Biochemist: The target is a HutD-family protein from Pseudomonadota: MITLISPNEFKTIPWKNGLGHTTELAISDGGNLDDFAWRLSIASVVNDGDFSNFSGYQRNLVLIEGAGLTLDHRNGDVDKLIQLLDIARFDGANKTHGSLLNGGIKDFNIMTKQTAFSAEVNCYSERQNVTLALLADSLLFAYSLTDTMMVNTAEGKDCTVPVGHLVKLQAKNSPENSQLLNVSISGKNMIIMQLKVNACL

The starting binder is a nanobody, numbered sequentially along its chain: QVQLAETGGGLVQPGGARTLSCAASESISSLYAMGWYRQAPGKPRELVAEITKDGSTNYGDSLKGRFTISRDNAANTVNLQMNNLAPEDTALYYCNAVKVRGVLALLYWGQGTQVTVSS

Here is the predicted structure of the unmutated complex.
Amino acid sequence: MITLISPNEFKTIPWKNGLGHTTELAISDGGNLDDFAWRLSIASVVNDGDFSNFSGYQRNLVLIEGAGLTLDHRNGDVDKLIQLLDIARFDGANKTHGSLLNGGIKDFNIMTKQTAFSAEVNCYSERQNVTLALLADSLLFAYSLTDTMMVNTAEGKDCTVPVGHLVKLQAKNSPENSQLLNVSISGKNMIIMQLKVNACL
Amino acid sequence: QVQLAETGGGLVQPGGARTLSCAASESISSLYAMGWYRQAPGKPRELVAEITKDGSTNYGDSLKGRFTISRDNAANTVNLQMNNLAPEDTALYYCNAVKVRGVLALLYWGQGTQVTVSS
Repeated sequence: MITLISPNEFKTIPWKNGLGHTTELAISDGGNLDDFAWRLSIASVVNDGDFSNFSGYQRNLVLIEGAGLTLDHRNGDVDKLIQLLDIARFDGANKTHGSLLNGGIKDFNIMTKQTAFSAEVNCYSERQNVTLALLADSLLFAYSLTDTMMVNTAEGKDCTVPVGHLVKLQAKNSPENSQLLNVSISGKNMIIMQLKVNACL
Repeated sequence: QVQLAETGGGLVQPGGARTLSCAASESISSLYAMGWYRQAPGKPRELVAEITKDGSTNYGDSLKGRFTISRDNAANTVNLQMNNLAPEDTALYYCNAVKVRGVLALLYWGQGTQVTVSS
């Protein structure tokens, strides 16, 4: 099953401090800001400061606009995001401090509850064709920053994904492939996100 | 990088049988799944059969019973037995494989082998 989610369907959520917004692209069924299995969002960071704590969550944070961001996790680890599509992968329980290199940035956040989902987030700056399989217990999301993506299933279903749109794929809703959905995604400056249900639950 | 090579294609008479074989460049026991797709001229590509590491199989609609997928660990191949072939089975048959590394599932394709069922 292929679902195209347009920017008109995204939800902009003001921060509690009133100083900014987070755009939620997708969230797991029955989830809310206090408890969700997974969540995809875009945030603007315009000031240095501490990031919100998300204990029990794994974070994948991708630089999608701006000059750069340094993340000091205050545990000896530092991530320096200085190029478009640079990614930081870190525990949401860290007391992470963000420092801007030069002006505000935007980041794409993929958060997964550690007891529910694992994520593999890969970024592709060069034009290429990525071939993937989607397992029955998995979700795939793709997002393009600058160019139209093409999603093709092995069974000839096609989807054009315009810039700023999110595509969601699930194998469970494919009657032709009860266990696997075989796909290719063609584009550049794209984020491909695979989420898998953790077996230990 | 998994490389796949299909063999066993060719011309066959209606009602005939044929076995396709797919060799992998690494042990098939390390691959999550292998399978066969086909594409007839002017038609979309479709699932023929797939077999997972645990031995579970899936078949394309109306192909179960005529087509059988199996692993041959000694030969390091995945085989497709096709029986009672008809002109509508004429297609380019592709092998594929899925390799799982944690959450990531990578998909690899062979170049395909032609099966032609002619009167």

Structural biologist: All structures and binding outcomes here are computed predictions, not measurements.

Biochemist: The first step changes the binder's Leu107 to Thr. This CDR3 leucine packs against target Thr131, Leu132 and Asn182, and its backbone hydrogen-bonds to Thr131. True or false: the change weakens predicted binding.

Structural biologist: False, predicted binding strengthens, and this becomes the working design. Thr107 adds a backbone-to-backbone hydrogen bond with target Thr131, and bonds to Asn182 and the Leu132 backbone. Binder Ala105 also gains a backbone bond to target Gln194. A small hydroxyl side chain probably suits this partly polar strand surface better than leucine.

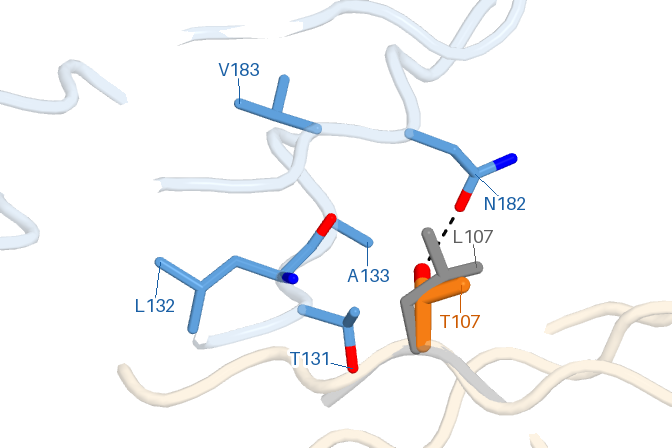
Leu107 to Thr beside target Thr131, Leu132 and Asn182, with the old side chain gray, the new one orange and target residues blue. Here and below, any dashes link polar atoms that lie close in one sampled model; a bond that most other predictions lack is treated as absent in the text.

Biochemist: Next is Val103 to Ile in CDR3, where valine lies against target Ser118, Ala119, Glu120, Gln194, Leu195 and Lys196. Would this variant bind less well than the working design?

Structural biologist: Yes, less well in the prediction, so valine stays. Isoleucine keeps the other contacts but loses target Leu195 and Lys196, perhaps because its extra carbon alters how it sits.

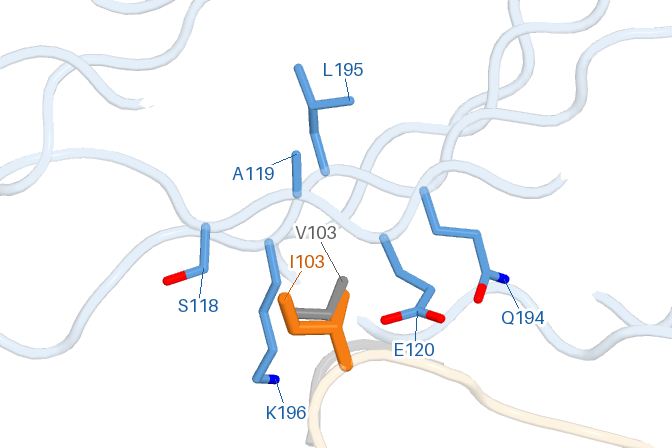
Val103 to Ile near target Ser118, Glu120, Leu195 and Lys196.

Biochemist: Now combine Val103 to Ile with Ile28 to Val and Thr107 to Ser. Ile28, in CDR1, has no lasting target contact, while the other two sit as before. Assess whether this damages binding.

Structural biologist: It doesn't; predicted binding improves, and all three carry forward. Ser107 keeps the hydrogen bonds to target Thr131 and Asn182, loses the one to Leu132, and packs against Thr131 and Leu132. Binder Ala105 picks up packing with target Leu135. Val28 makes no steady contact, and Ile103 touches the same residues as when it hurt alone. The contacts don't clearly explain the gain, and no single change can claim it.

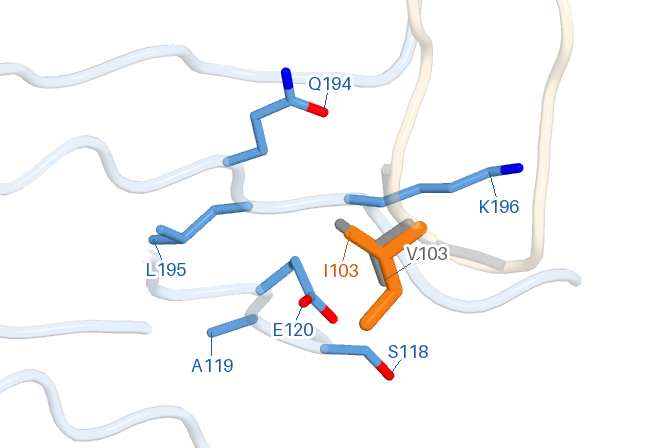
Val103 to Ile with target Ser118, Ala119, Glu120 and Gln194.

Biochemist: Take Glu50 to Ser with Ile103 to Leu. Glu50, in CDR2, grazes target Leu180, and Ile103 rests on target Ser118, Ala119, Glu120 and Gln194. Does the pair improve binding, or is it a liability?

Structural biologist: It's a predicted liability, so neither is kept. Ser50 has no steady contact, and Leu103 trades target Gln194 for Lys196. The shorter reach at 50 or the different branching at 103 could be responsible.

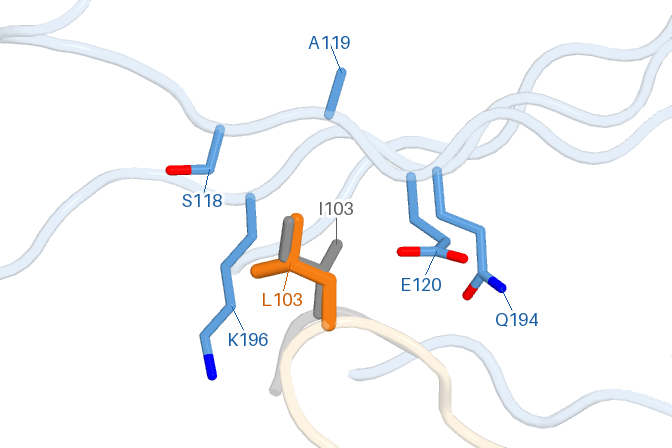
Ile103 to Leu beside target Glu120, Gln194 and Lys196.

Biochemist: Consider Tyr32 to Pro, Val100 to Thr and Ser107 to Asp. Tyr32, in CDR1, covers target Leu135 and Leu180; Val100, in CDR3, brushes Leu135; and Ser107 bonds to target Thr131 and Asn182. Would these hurt how the binder sticks?

Structural biologist: Yes, they're predicted to hurt badly, and are dropped. The variant has no reliable placement on the target, so I can't describe new contacts. Proline removes an aromatic cover from the leucines and aspartate brings charge to a close-fitting site, but these are only possible causes.

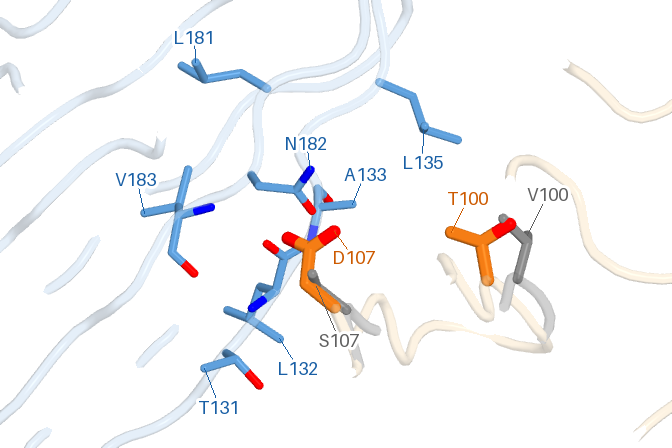
Ser107 to Asp and Val100 to Thr, laid onto the earlier design's pose near target Thr131, Leu135 and Asn182.

Biochemist: What happens to binding with Ala33 to Ser, Val98 to Leu and Lys99 to Phe? Ala33, in CDR1, just reaches target Leu180. In CDR3, Val98 packs against target Ala133 and Leu180, while Lys99 has no steady contact.

Structural biologist: Predicted binding gets much weaker, and the working design stands. Again the binding arrangement is uncertain. Leucine might crowd the space valine fills, or the other changes might reshape the loops.

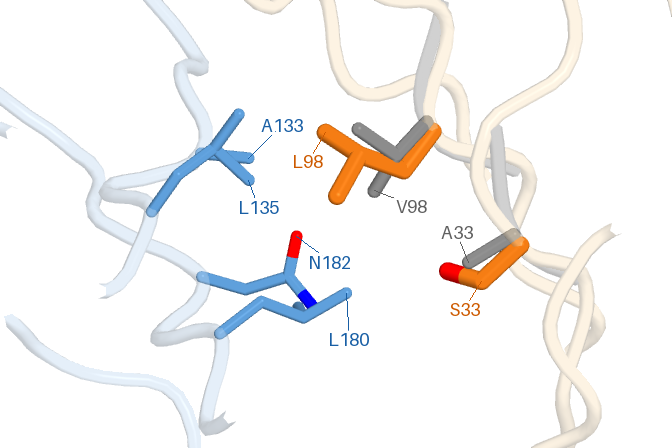
Val98 to Leu and Ala33 to Ser, laid onto the earlier design's pose near target Ala133 and Leu180.

Biochemist: Ile103 to Ser replaces the side chain lying on target Ser118, Ala119, Glu120 and Gln194. True or false: this makes a weaker binder.

Structural biologist: True, it is predicted to be weaker, so isoleucine stays. Serine hydrogen-bonds to the backbone of target Ser118 but gives up the packing. That bond apparently can't replace the surface a nonpolar side chain covers here.

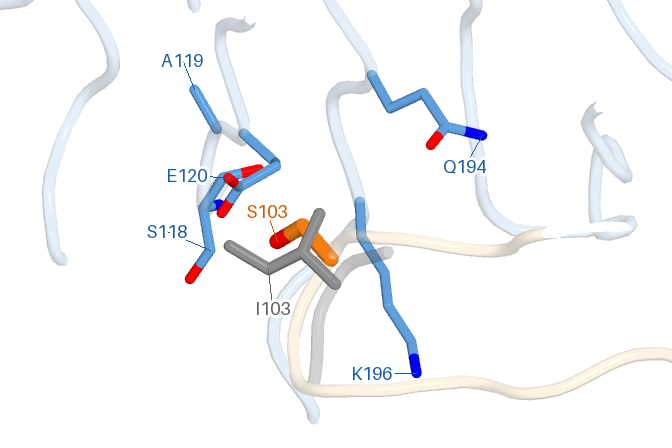
Ile103 to Ser near target Ser118, Ala119 and Glu120.

Biochemist: Asn96, at the base of CDR3, hydrogen-bonds to target Asn182. Would an Asn96 to Tyr variant bind less well than the working design?

Structural biologist: Yes, it is expected to bind less well, and isn't kept. Tyrosine packs against Asn182 without the hydrogen bond, and the binder's framework Tyr37 loses its own bond to that residue. Other contacts shift too: binder Arg45 meets target Ala154, while Ser107 stops packing against target Thr131. The bulky ring probably disrupts the polar network around Asn182.

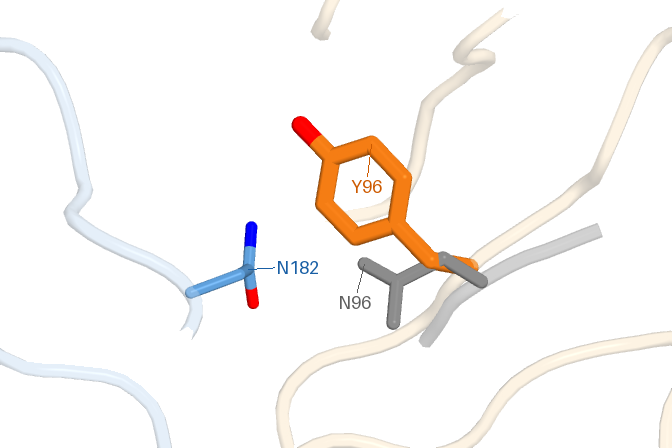
Asn96 to Tyr beside target Asn182.

Biochemist: Gly102, in CDR3, makes only glancing contact with target Lys196. Assess whether Gly102 to Ser damages binding.

Structural biologist: It does; predicted binding suffers, and glycine stays. Ser102 has no steady contact, and neighboring Ile103 shifts from target Gln194 to Lys196. The contacts say little about why, and glycine needn't be the only residue that fits.

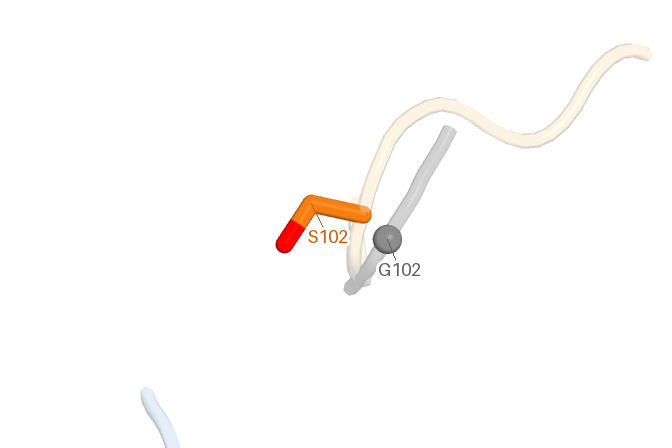
Gly102 to Ser, with no target residue close enough to be drawn.

Biochemist: Now Asn58 to Tyr with Leu104 to Trp. Asn58, in CDR2, has no steady contact, and Leu104, in CDR3, touches only target Glu120. Does this improve binding, or is it a liability?

Structural biologist: It improves predicted binding, and both join the working design. Trp104 spreads across target Glu120, Asn122, Leu132, Ile192 and Gln194, while Tyr58 lies against the target loop at Asn177, Ser178 and Gln179. Binder Glu50 now bonds to target Ser178 and packs against Leu180, and Ile103 exchanges target Gln194 for Lys196. Both rings plausibly help by covering unused surface, though their contributions can't be separated.

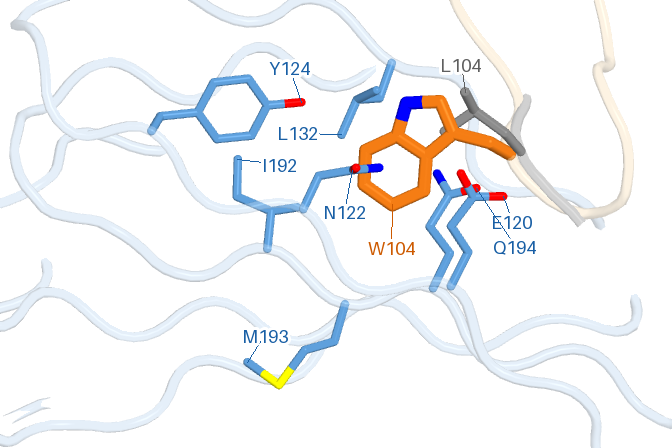
Leu104 to Trp among target Glu120, Asn122, Leu132, Ile192 and Gln194.

Biochemist: Ser56, in CDR2, has no lasting contact with the target. Would Ser56 to Arg hurt how the binder sticks?

Structural biologist: No, the prediction shows no real effect, and serine stays. Arginine finds no steady partner either, so it probably remains exposed to solvent.

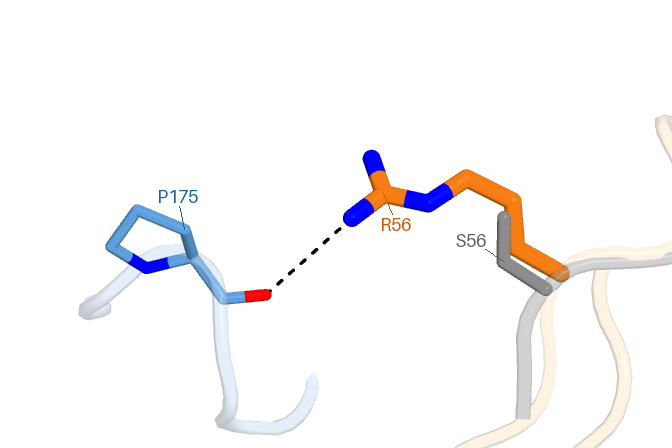
Ser56 to Arg near target Pro175.

Biochemist: What happens if we pair Ser56 to Arg with Gly102 to Arg? Neither position steadily touches the target in the working design.

Structural biologist: Predicted binding is roughly unchanged, so neither carries forward. Arg56 still finds no partner, while Arg102 forms a salt bridge with target Glu120. Exposed charge pairs often gain little because water competes for them, which may apply here.

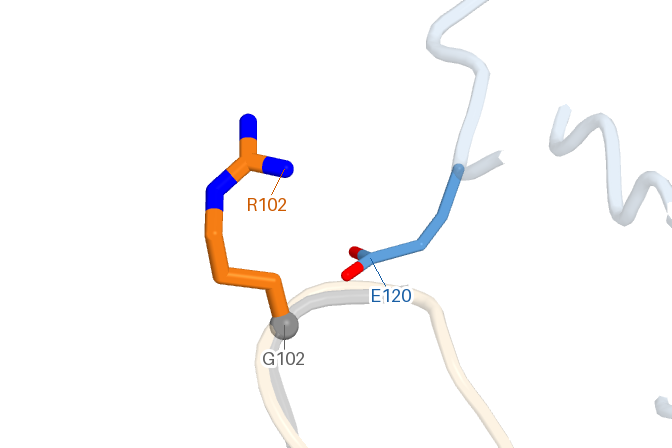
Gly102 to Arg beside target Glu120.

Biochemist: Take Tyr32 to Gln, Asn96 to Arg and Leu106 to Tyr. Tyr32 covers target Leu135 and Leu180, Asn96 bonds to target Asn182, and CDR3's Leu106 skims target Thr131, Leu132 and Ala133. True or false: the binder becomes weaker.

Structural biologist: True, far weaker in the prediction, and the set is discarded. No dependable complex emerges. Losing the ring at 32 could matter, as could crowding target Asn182, which would fit the earlier result with Tyr96. Neither cause is isolated.

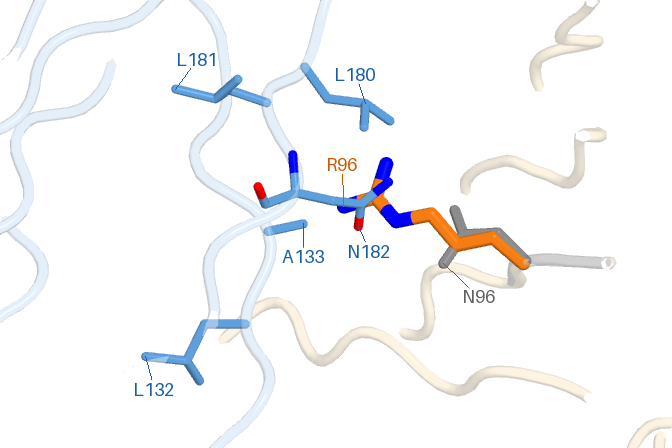
Asn96 to Arg, laid onto the earlier design's pose near target Leu180 and Asn182.

Biochemist: Arg101, in CDR3, only brushes target Glu120. Would an Arg101 to Lys variant bind less well than the working design?

Structural biologist: No, it is predicted to bind about as well, and arginine stays. Lysine keeps the positive charge and the same faint contact, so the target probably notices little difference.

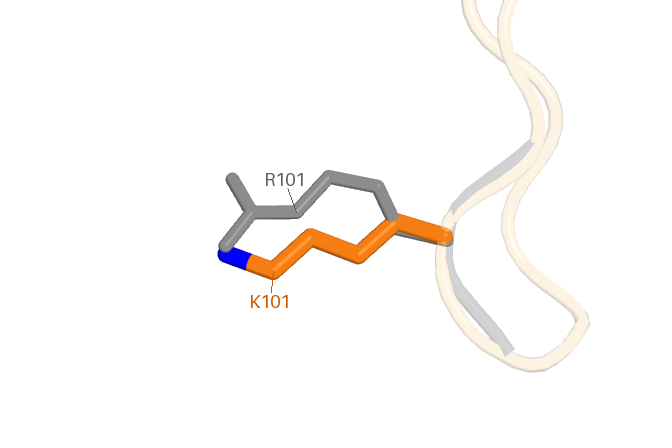
Arg101 to Lys, with no target residue within drawing range.

Biochemist: Combine Arg101 to Lys with Gly102 to Arg, starting from that faint contact at 101 and no steady one at 102. Assess whether this damages binding.

Structural biologist: It doesn't; predicted binding is stable, and the working design is unchanged. Lys101 still grazes target Glu120, but this time Arg102 forms no salt bridge. A similar outcome with or without that bridge suggests it contributes little.

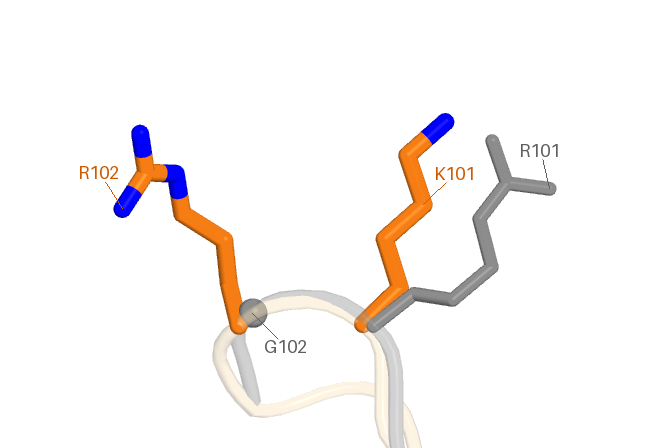
Gly102 to Arg and Arg101 to Lys, with no target residue near enough to be drawn.

Biochemist: Consider Tyr58 to Ser, Leu106 to Trp and Ser107 to Lys. Tyr58 rests on target Asn177 to Gln179, Leu106 skims target Thr131 to Ala133, and Ser107 bonds to target Thr131 and Asn182. Does this improve binding, or is it a liability?

Structural biologist: It's a large predicted liability and is dropped. The variant can't be placed with confidence. Removing the ring at 58 may cost packing, while tryptophan and lysine may crowd the pairing with the target strand; the blame can't be divided.

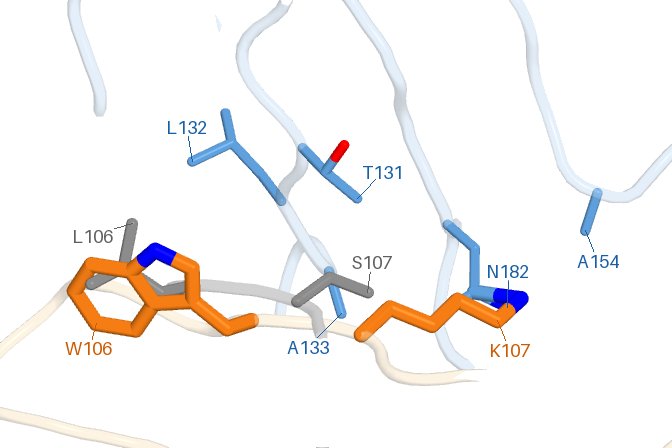
Ser107 to Lys and Leu106 to Trp near target Thr131, Leu132, Ala133 and Asn182.

Biochemist: Which design comes out best overall?

Structural biologist: The one carrying Val28, Tyr58, Ile103, Trp104 and Ser107. It has a confidently modelled interface and is predicted to bind far better than the start: QVQLAETGGGLVQPGGARTLSCAASESVSSLYAMGWYRQAPGKPRELVAEITKDGSTYYGDSLKGRFTISRDNAANTVNLQMNNLAPEDTALYYCNAVKVRGIWALSYWGQGTQVTVSS

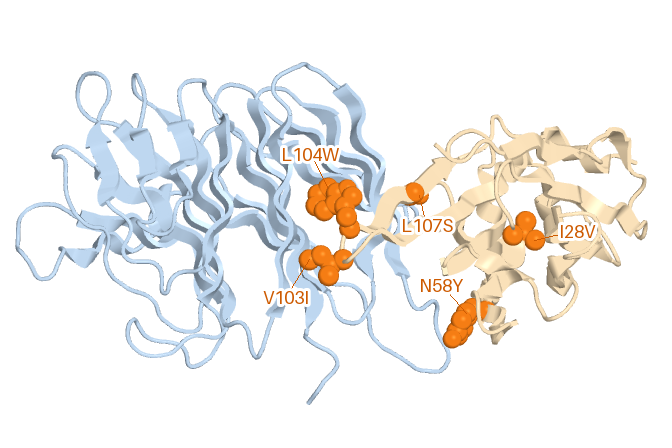
The whole final complex, with the target pale blue, the binder pale orange and side chains that differ from the start as orange spheres.

Biochemist: So what does this target want from a binder?

Structural biologist: The predictions favor a CDR3 whose backbone pairs with target Thr131 and Ala133 through binder positions 107 and 105. They favor a small hydroxyl side chain at 107, joining binder Asn96 and Tyr37 in hydrogen bonds to target Asn182. Position 103 suits a branched nonpolar residue against target Ser118 to Glu120, with valine or isoleucine depending on context. Aromatics at 104 and 58 are favored as a pair, covering target Leu132 and Ile192 and the loop from Asn177 to Gln179. Binder Tyr32, Val98 and Glu50 complete the packing around target Ala133, Leu135 and Leu180.

The predictions argue against tyrosine at 96 and serine at 102 or 103, and show no gain from arginine at 56 or 102. Replacing Tyr32, enlarging 98 or 106, and putting charge at 107 also look risky, though that evidence comes only from combined changes.